Designing a minibinder for bacterial dCTP deaminase

The surface covered in this study lies near the N-terminus of a bacterial dCTP deaminase. It consists of a short helix, the loop that follows it and the start of another helix, with exposed leucines and prolines set among charged side chains. The binder is a helical protein of 66 residues.

Target sequence: MGERDGVLSREQLLALLTGDPPLVRDLPAPDEQLQPHGIDLTVATVARYASKGQLGASDIARRLPEFEPIEPDSAGWWDLVPGPYLVRFSETVSLPPDCMAYARPRSSLLRCGVALHTAVWDAGYSGQGVALLVVYNPAGFRLQRSARIAQLVFHRLERPVAEGYRGAYQGERGETERRSSDRSDGG

Starting binder: MSAAEERRARYEERLVLLVLREGMEENVRRFLRRRGASEAEIDAFLRLSRTDPAAARALLRRILRR

Structure prediction before any mutation:
């Protein structure tokens, strides 16, 4: 029994992991990813930014850049030169209306001279999230598919939101599925 | 069964065993019920998990791959 508005404990996370929809699904290594106060997320894909982005005062003026996927080697490694990258997490997160989340990068990244930045995960959001990964280390950085790169910490809202997340990224999925269905459905 | 479906089944197997190891039997029951397991299958899985873990995993694999 915990507070209605606080950081979710390991037991609360396990209960929600078995819920419908599950709080997080498609974890490659749930034993390693489940932490006392959060769930580690892993990297599925890496892309370069390939064009200018635009953000206006109104969402009508938002224009995302093009992304160029980077293929890992046969063992799943990316060898990244300094610069910014879009990463997509392996896991699908489905936040109920009474939970939101923040992510923090794993400390191994900062020790490698690499930054990871995310937005807030809004209550009601469902999708494979993304992060900005920036390699500041002038010697570069090697990253393997399914490496744990962030920890997601979940916060129970005092009251559920009346309407869940309705933003442009609801239902966003992996690079392959999103590309093949860009013209047909939002994923 | 697709590769994605096989990955999901492997994940769910690991999840169920983790949740059961944490003593959260009722959460396991509800999860397996949603996956179409009968009460008899759920009871059998929980009994086998205590007495014959290999048989428990085999039953769980069948439930999750139907």
């Amino acid at each position: 029994m915990g507070e209605r508005d606080g950081v979710l404990s390991r037991e609360q996370l396990l209960a929600l992991l078995t819920g419908d929809p599950p709080l997080v699904r498609d974890l490659p290594a749930p034993d390693e990813q489940l932490q006392p106060h959060g769930i580690d997320l892993t990297v599925a894909t890496v892309a370069r930014y390939a064009s200018k982005g635009q953000l206006g005062a109104s969402d009508i003026a938002r224009r995302l850049p093009e992304f160029e996927p980077i293929e890992p080697d046969s063992a799943g490694w990316w060898d990244l030169v300094p610069g910014p990258y879009l990463v997509r997490f392996s896991e699908t997160v489905s936040l109920p209306p009474d939970c939101m989340a923040y992510a923090r990068p794993r400390s191994s990244l900062l020790r490698c001279g690499v930054a990871l930045h995310t937005a807030v995960w809004d209550a009601g959001y469902s999708g494979q999230g993304v992060a900005l990964l920036v390699v500041y280390n002038p010697a570069g950085f090697r990253l393997q598919r399914s490496a744990r790169i962030a920890q997601l910490v979940f916060h129970r809202l005092e009251r559920p939101v009346a309407e869940g997340y309705r933003g442009a990224y609801q239902g966003e999925r992996g690079e392959t599925e999103r590309r093949s269905s860009d013209r047909s459905d939002g994923g | 069964m697709s590769a994605a479906e096989e990955r999901r089944a492997r994940y769910e197997e690991r999840l169920v065993l983790l949740v059961l190891r944490e003593g959260m039997e009722e959460n396991v029951r509800r999860f397996l019920r949603r996956r179409g397991a009968s009460e008899a299958e759920i009871d059998a899985f929980l009994r086998l998990s205590r007495t014959d873990p290999a048989a428990a995993r085999a039953l769980l694999r069948r439930i999750l791959r139907r």

Every structure and outcome here comes from computational prediction, with no experiment to confirm it. Each variant is made from, and compared with, the best design so far, called the baseline.

At the start, the binder's first helix lies across the target's Leu14, Leu17, Thr18 and Pro30. Its second helix reaches the target's Thr18 through Asp20, and the connecting loop sits by the target's Glu11.

The first variant is Phe31Tyr, in the binder's second helix, where phenylalanine rests on the target's Thr18. The prediction is essentially unchanged. Tyrosine keeps that contact, so the added hydroxyl seems to matter little, and Phe31 stays.

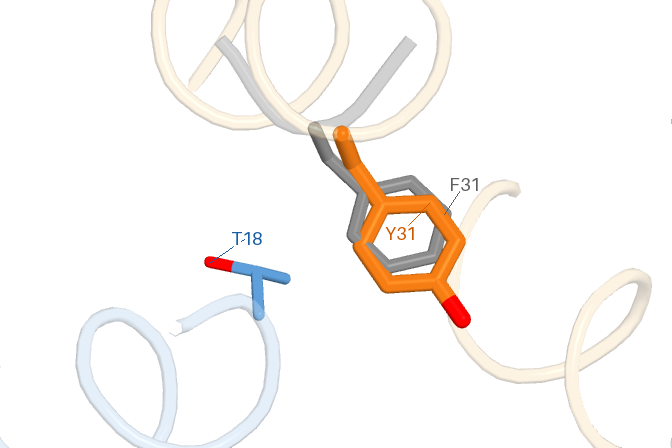
Phe31Tyr beside target Thr18, with the old side chain in gray, the new one in orange and target residues in blue. Each close-up shows one of several predicted models, with close polar atoms joined by dashes; the discussion ignores those that don't recur across predictions.

Met24Phe changes the binder's loop, where methionine touches the target's Glu11, Leu14 and Ala15. This variant is predicted to bind worse. Its placement is uncertain, so the idea that a rigid ring fits less easily than a flexible chain is only a guess.

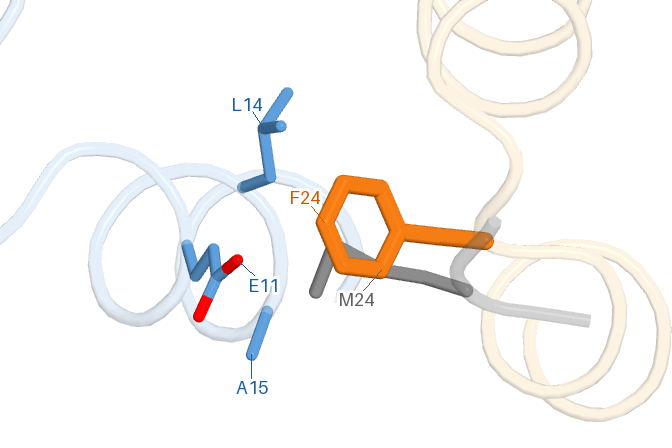
Met24Phe with target Glu11, Leu14 and Ala15.

Next, Leu18Tyr is paired with Asn27Gln. Leu18, in the binder's first helix, lies against the target's Leu14 and Pro30, while Asn27, in the second, grazes target Ala15 and Thr18. The pair ranks lower. Gln27 rests on target Ala15, and Tyr18 contacts target Leu14, Asp31 and Leu34 and hydrogen-bonds to target Arg10. The binder's Glu22 loses its salt bridge to that arginine, a possible cost, though neither mutation can be singled out.

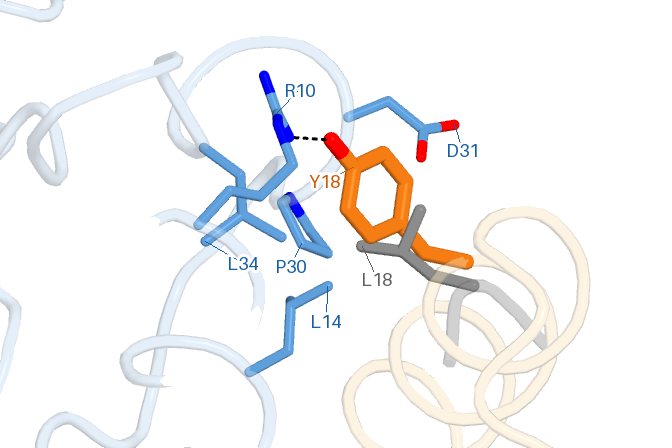
Leu18Tyr with target Arg10, Leu14, Pro30, Asp31 and Leu34.

Leu18Tyr also appears with Arg34Met. Besides replacing the leucine on target Leu14 and Pro30, this removes a second-helix arginine that hydrogen-bonds to the backbone of target Thr18 and lies along Gly19 and Asp20. The calculation disfavors the combination and offers no reliable structure to explain why. Suspicion falls on Tyr18, common to both pairs, but it is never tested alone.

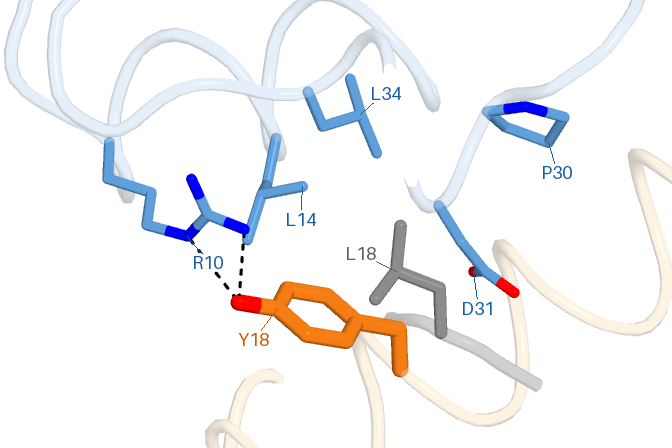
Leu18Tyr, from the variant with Arg34Met, near target Arg10, Leu14, Pro30, Asp31 and Leu34.

Met24Arg and Asn27Tyr together replace the methionine over target Glu11, Leu14 and Ala15 and the asparagine that skims target Ala15 and Thr18. The result is a predicted gain. Arg24 forms a salt bridge with target Glu11, Tyr27 covers target Leu14 and Ala15, and the binder's Arg30 now hydrogen-bonds to target Thr18 and the Ala15 backbone. The pair plausibly divides the work, with one residue matching the charge and the other covering the nonpolar surface. Both enter the baseline.

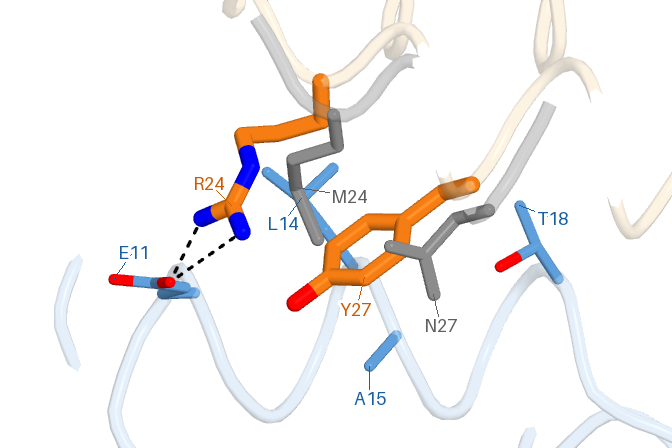
Met24Arg and Asn27Tyr with target Glu11, Leu14, Ala15 and Thr18.

Leu15Val with Arg30Ile alters a first-helix leucine that sits on target Leu17 and Thr18, and the arginine bonded to target Ala15 and Thr18. A large predicted loss follows. The shorter valine only brushes the target, and isoleucine, whose side chain cannot hydrogen-bond, makes no lasting contact. Either change could be responsible.

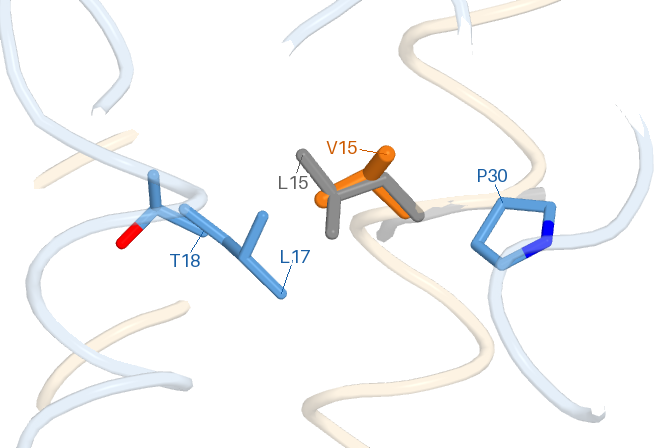
Leu15Val with target Leu17, Thr18 and Pro30.

Tyr27Pro comes with Glu39Asp. The tyrosine covers target Leu14 and Ala15, whereas Glu39, in the binder's third helix, has no consistent contact. This variant is predicted to bind much worse. Pro27 reaches only target Ala15, and Asp39 remains unengaged. Proline is the likelier cause, since it removes the ring and tends to disrupt helices.

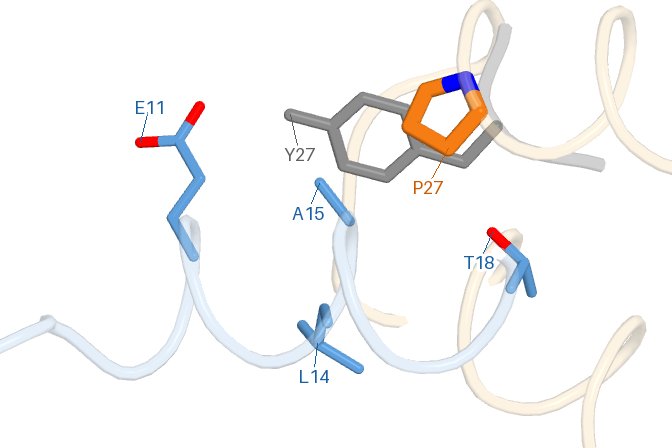
Tyr27Pro with target Glu11, Leu14, Ala15 and Thr18.

Phe31Gln puts a polar side chain in place of the ring on target Thr18. It is computed to be unfavorable. Glutamine loses the contact, and the binder's Leu15 shifts from target Leu17 and Thr18 to Pro30. Since tyrosine is tolerated here, an aromatic ring may help seat the helices.

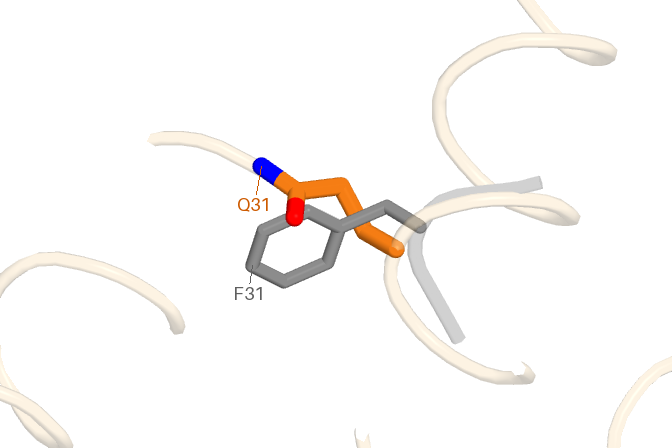
Phe31Gln, with the old binder laid onto the new pose and no target residue close enough to draw.

Tyr11Ala trims a first-helix residue that spreads over the target's Arg25, Asp26, Leu27 and Pro30 and hydrogen-bonds to the backbone of target Val24. The variant ranks higher and becomes the baseline. Alanine touches only target Asp26, so the contacts do not explain the gain. Perhaps a small side chain lets the helix settle more comfortably against the target loop.

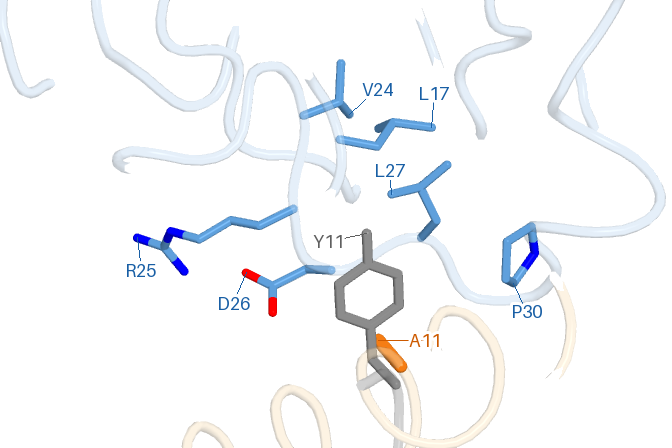
Tyr11Ala with target Leu17, Val24, Arg25, Asp26, Leu27 and Pro30.

One turn along the helix, Arg14Tyr replaces an arginine that hydrogen-bonds to the backbone of target Pro28 and leans on Pro30. Predicted binding falls sharply, and the model cannot place the binder with confidence. Arginine's flexible reach to a backbone carbonyl may be hard for tyrosine to reproduce.

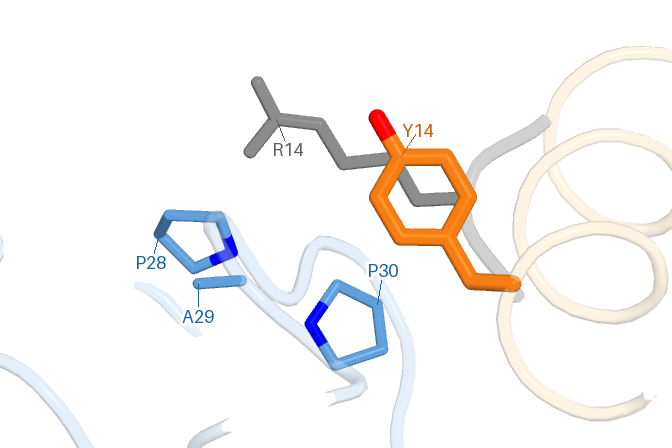
Arg14Tyr with target Pro28, Ala29 and Pro30.

Arg24Asn changes the loop residue that forms a salt bridge with target Glu11. It ranks far lower. Short, neutral asparagine loses the bridge and only skims target Leu14. Because this mutation comes alone, it suggests that Arg24's length or charge matters in its own right.

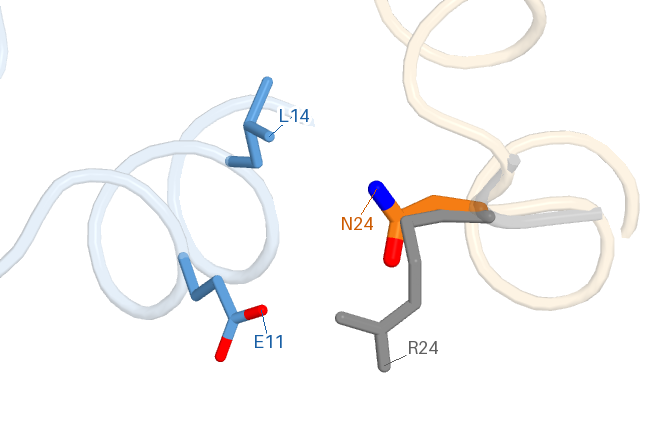
Arg24Asn with target Glu11 and Leu14.

Arg34Tyr replaces an arginine that now hydrogen-bonds to the backbone of target Thr18 and Gly19 and lies against Asp20. The calculation disfavors it. Tyrosine rests on target Asp20, Pro21 and Pro22 instead, and the ring may simply fit poorly at the end of the target helix.

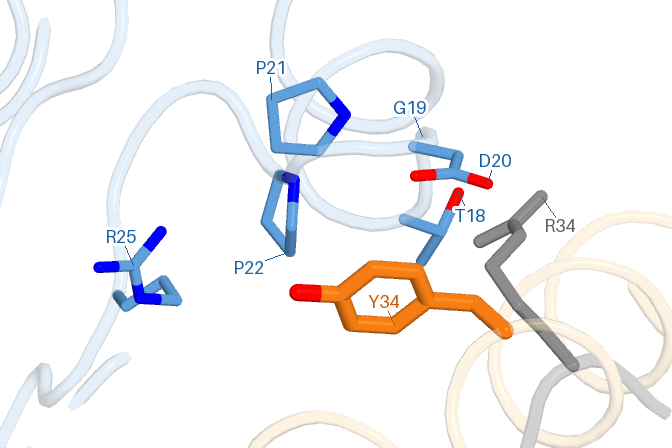
Arg34Tyr with target Thr18, Gly19, Asp20, Pro21, Pro22 and Arg25.

Arg8Gln and Arg34Ser remove a first-helix arginine that just reaches target Asp26, along with the one bonded to target Thr18 and Gly19. Together they give a predicted loss. Gln8 settles on target Asp26, while Ser34 appears too short to keep a contact. The effects of the two cannot be separated.

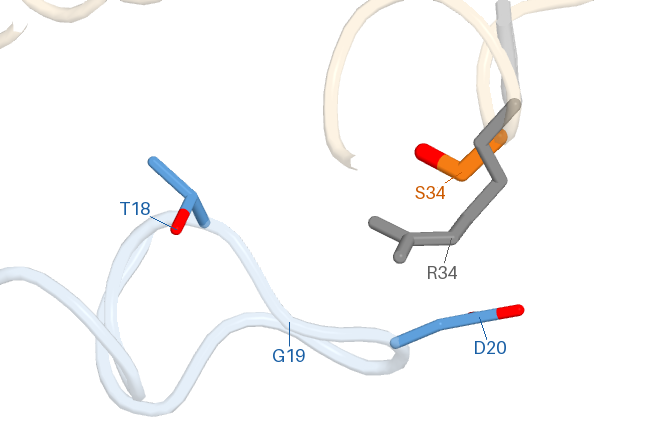
Arg34Ser with target Thr18, Gly19 and Asp20.

Arg21Gly strips a first-helix side chain that forms a salt bridge with target Asp31. This is predicted to weaken binding. Glycine makes no steady contact, and the cost could come from the lost bridge or from glycine's tendency to loosen a helix.

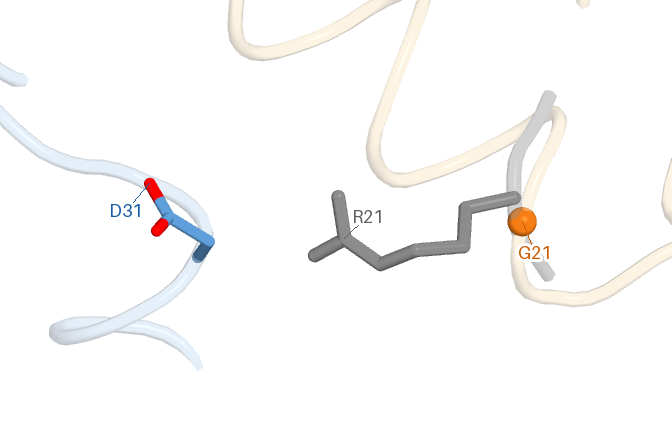
Arg21Gly with target Asp31.

Arg34Glu reverses the charge of the residue bonded to the backbone of target Thr18 and Gly19. The ranking hardly moves, and Arg34 stays. Glutamate loses those bonds and sits against the like-charged target Asp20, while the binder's Arg8 gains a salt bridge with target Asp26 but approaches target Arg25. The contacts do not clearly explain the tie, which cautions against treating Arg34's hydrogen bonds as essential.

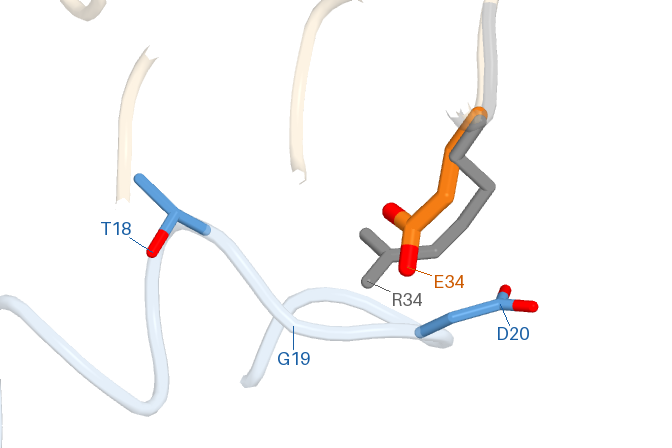
Arg34Glu with target Thr18, Gly19 and Asp20.

Ala11Ser adds a hydroxyl to the small residue touching target Asp26. It is predicted to bind better and joins the baseline. Serine keeps that contact and hydrogen-bonds to the backbone of target Leu27, probably adding a polar anchor without restoring tyrosine's bulk.

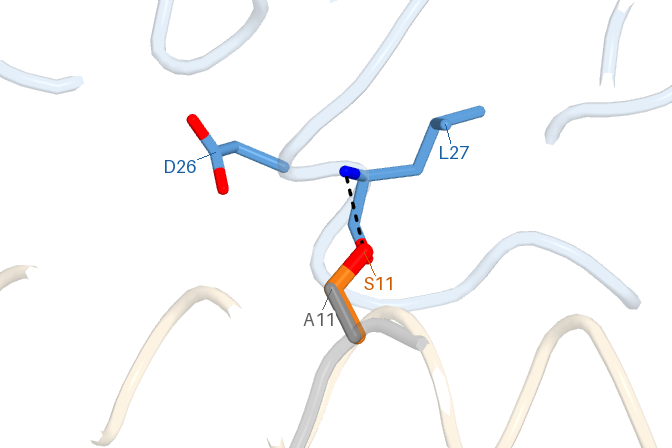
Ala11Ser with target Asp26 and Leu27.

Tyr27Pro, this time alone, replaces a ring that now spans target Leu14, Ala15 and Thr18. It is computed to be strongly unfavorable. Proline scarcely reaches target Thr18, and the binder's Arg30 loses its hydrogen bonds. Proline is thus enough for a large predicted loss, probably through both lost packing and a disturbed helix.

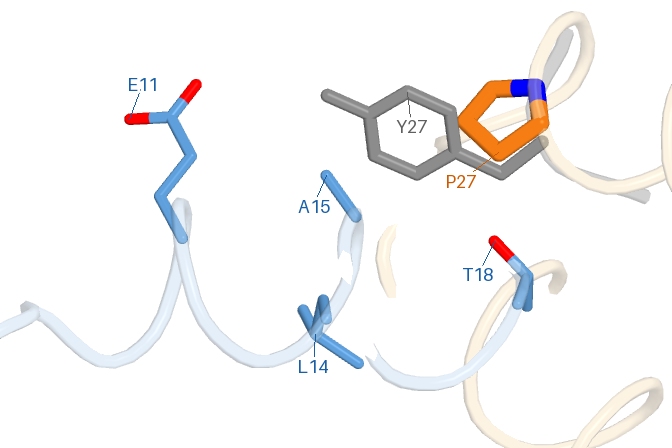
Tyr27Pro as a single mutation, with target Glu11, Leu14, Ala15 and Thr18.

Arg21Lys swaps a residue that, in this baseline, only brushes target Asp31. The variant ranks about level, and Arg21 stays. Lysine has no steady contact, which hints that the earlier loss with glycine may owe more to helix stability than to the salt bridge.

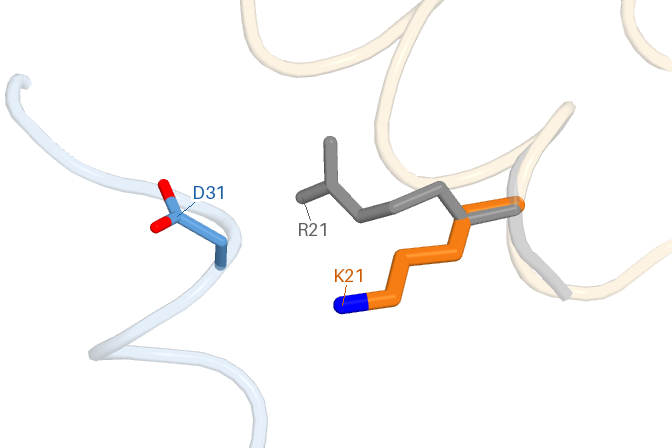
Arg21Lys with target Asp31.

The best design overall carries Tyr11Ser, Met24Arg and Asn27Tyr. It ranks far above the start, and its interface is predicted with confidence.

Final binder: MSAAEERRARSEERLVLLVLREGREEYVRRFLRRRGASEAEIDAFLRLSRTDPAAARALLRRILRR

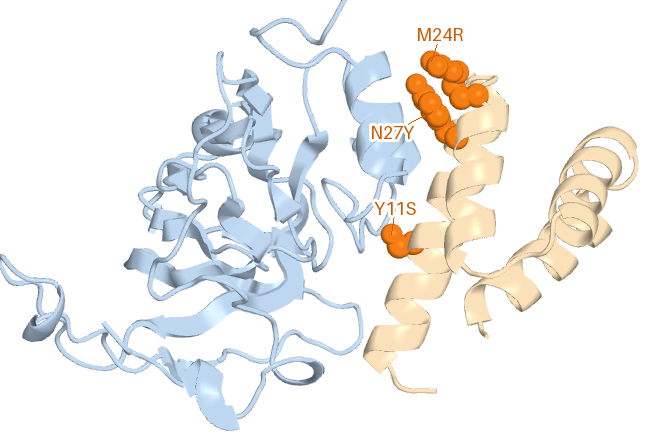
The final complex, with the target in pale blue, the binder in pale orange and side chains that differ from the start as orange spheres.

Along the target's helix, the predictions favor nonpolar cover with polar contacts at its edges. The binder's Tyr27 spans target Leu14, Ala15 and Thr18, and an aromatic ring at binder position 31 joins Val19 on that threonine. Around them, the binder's Arg30 hydrogen-bonds to target Ala15 and Thr18, and its Glu22 pairs with target Arg10. Arginine is also favored at binder position 24, although its earlier bridge to target Glu11 is not among the final model's main contacts.

Along the target's loop, the predictions favor a small hydrogen-bonding residue at binder position 11 and arginine at 14, which reaches the target's Pro28 backbone and Asp31. The binder's Leu15 and Leu18 cover target Pro30, though they are only ever changed in paired mutations. Binder position 21 accepts arginine or lysine, and 34 accepts arginine or glutamate. The choices to avoid, by these calculations, are proline at 27, tyrosine at 11, 14 or 34 and possibly 18, asparagine or phenylalanine at 24, glutamine at 31 and glycine at 21.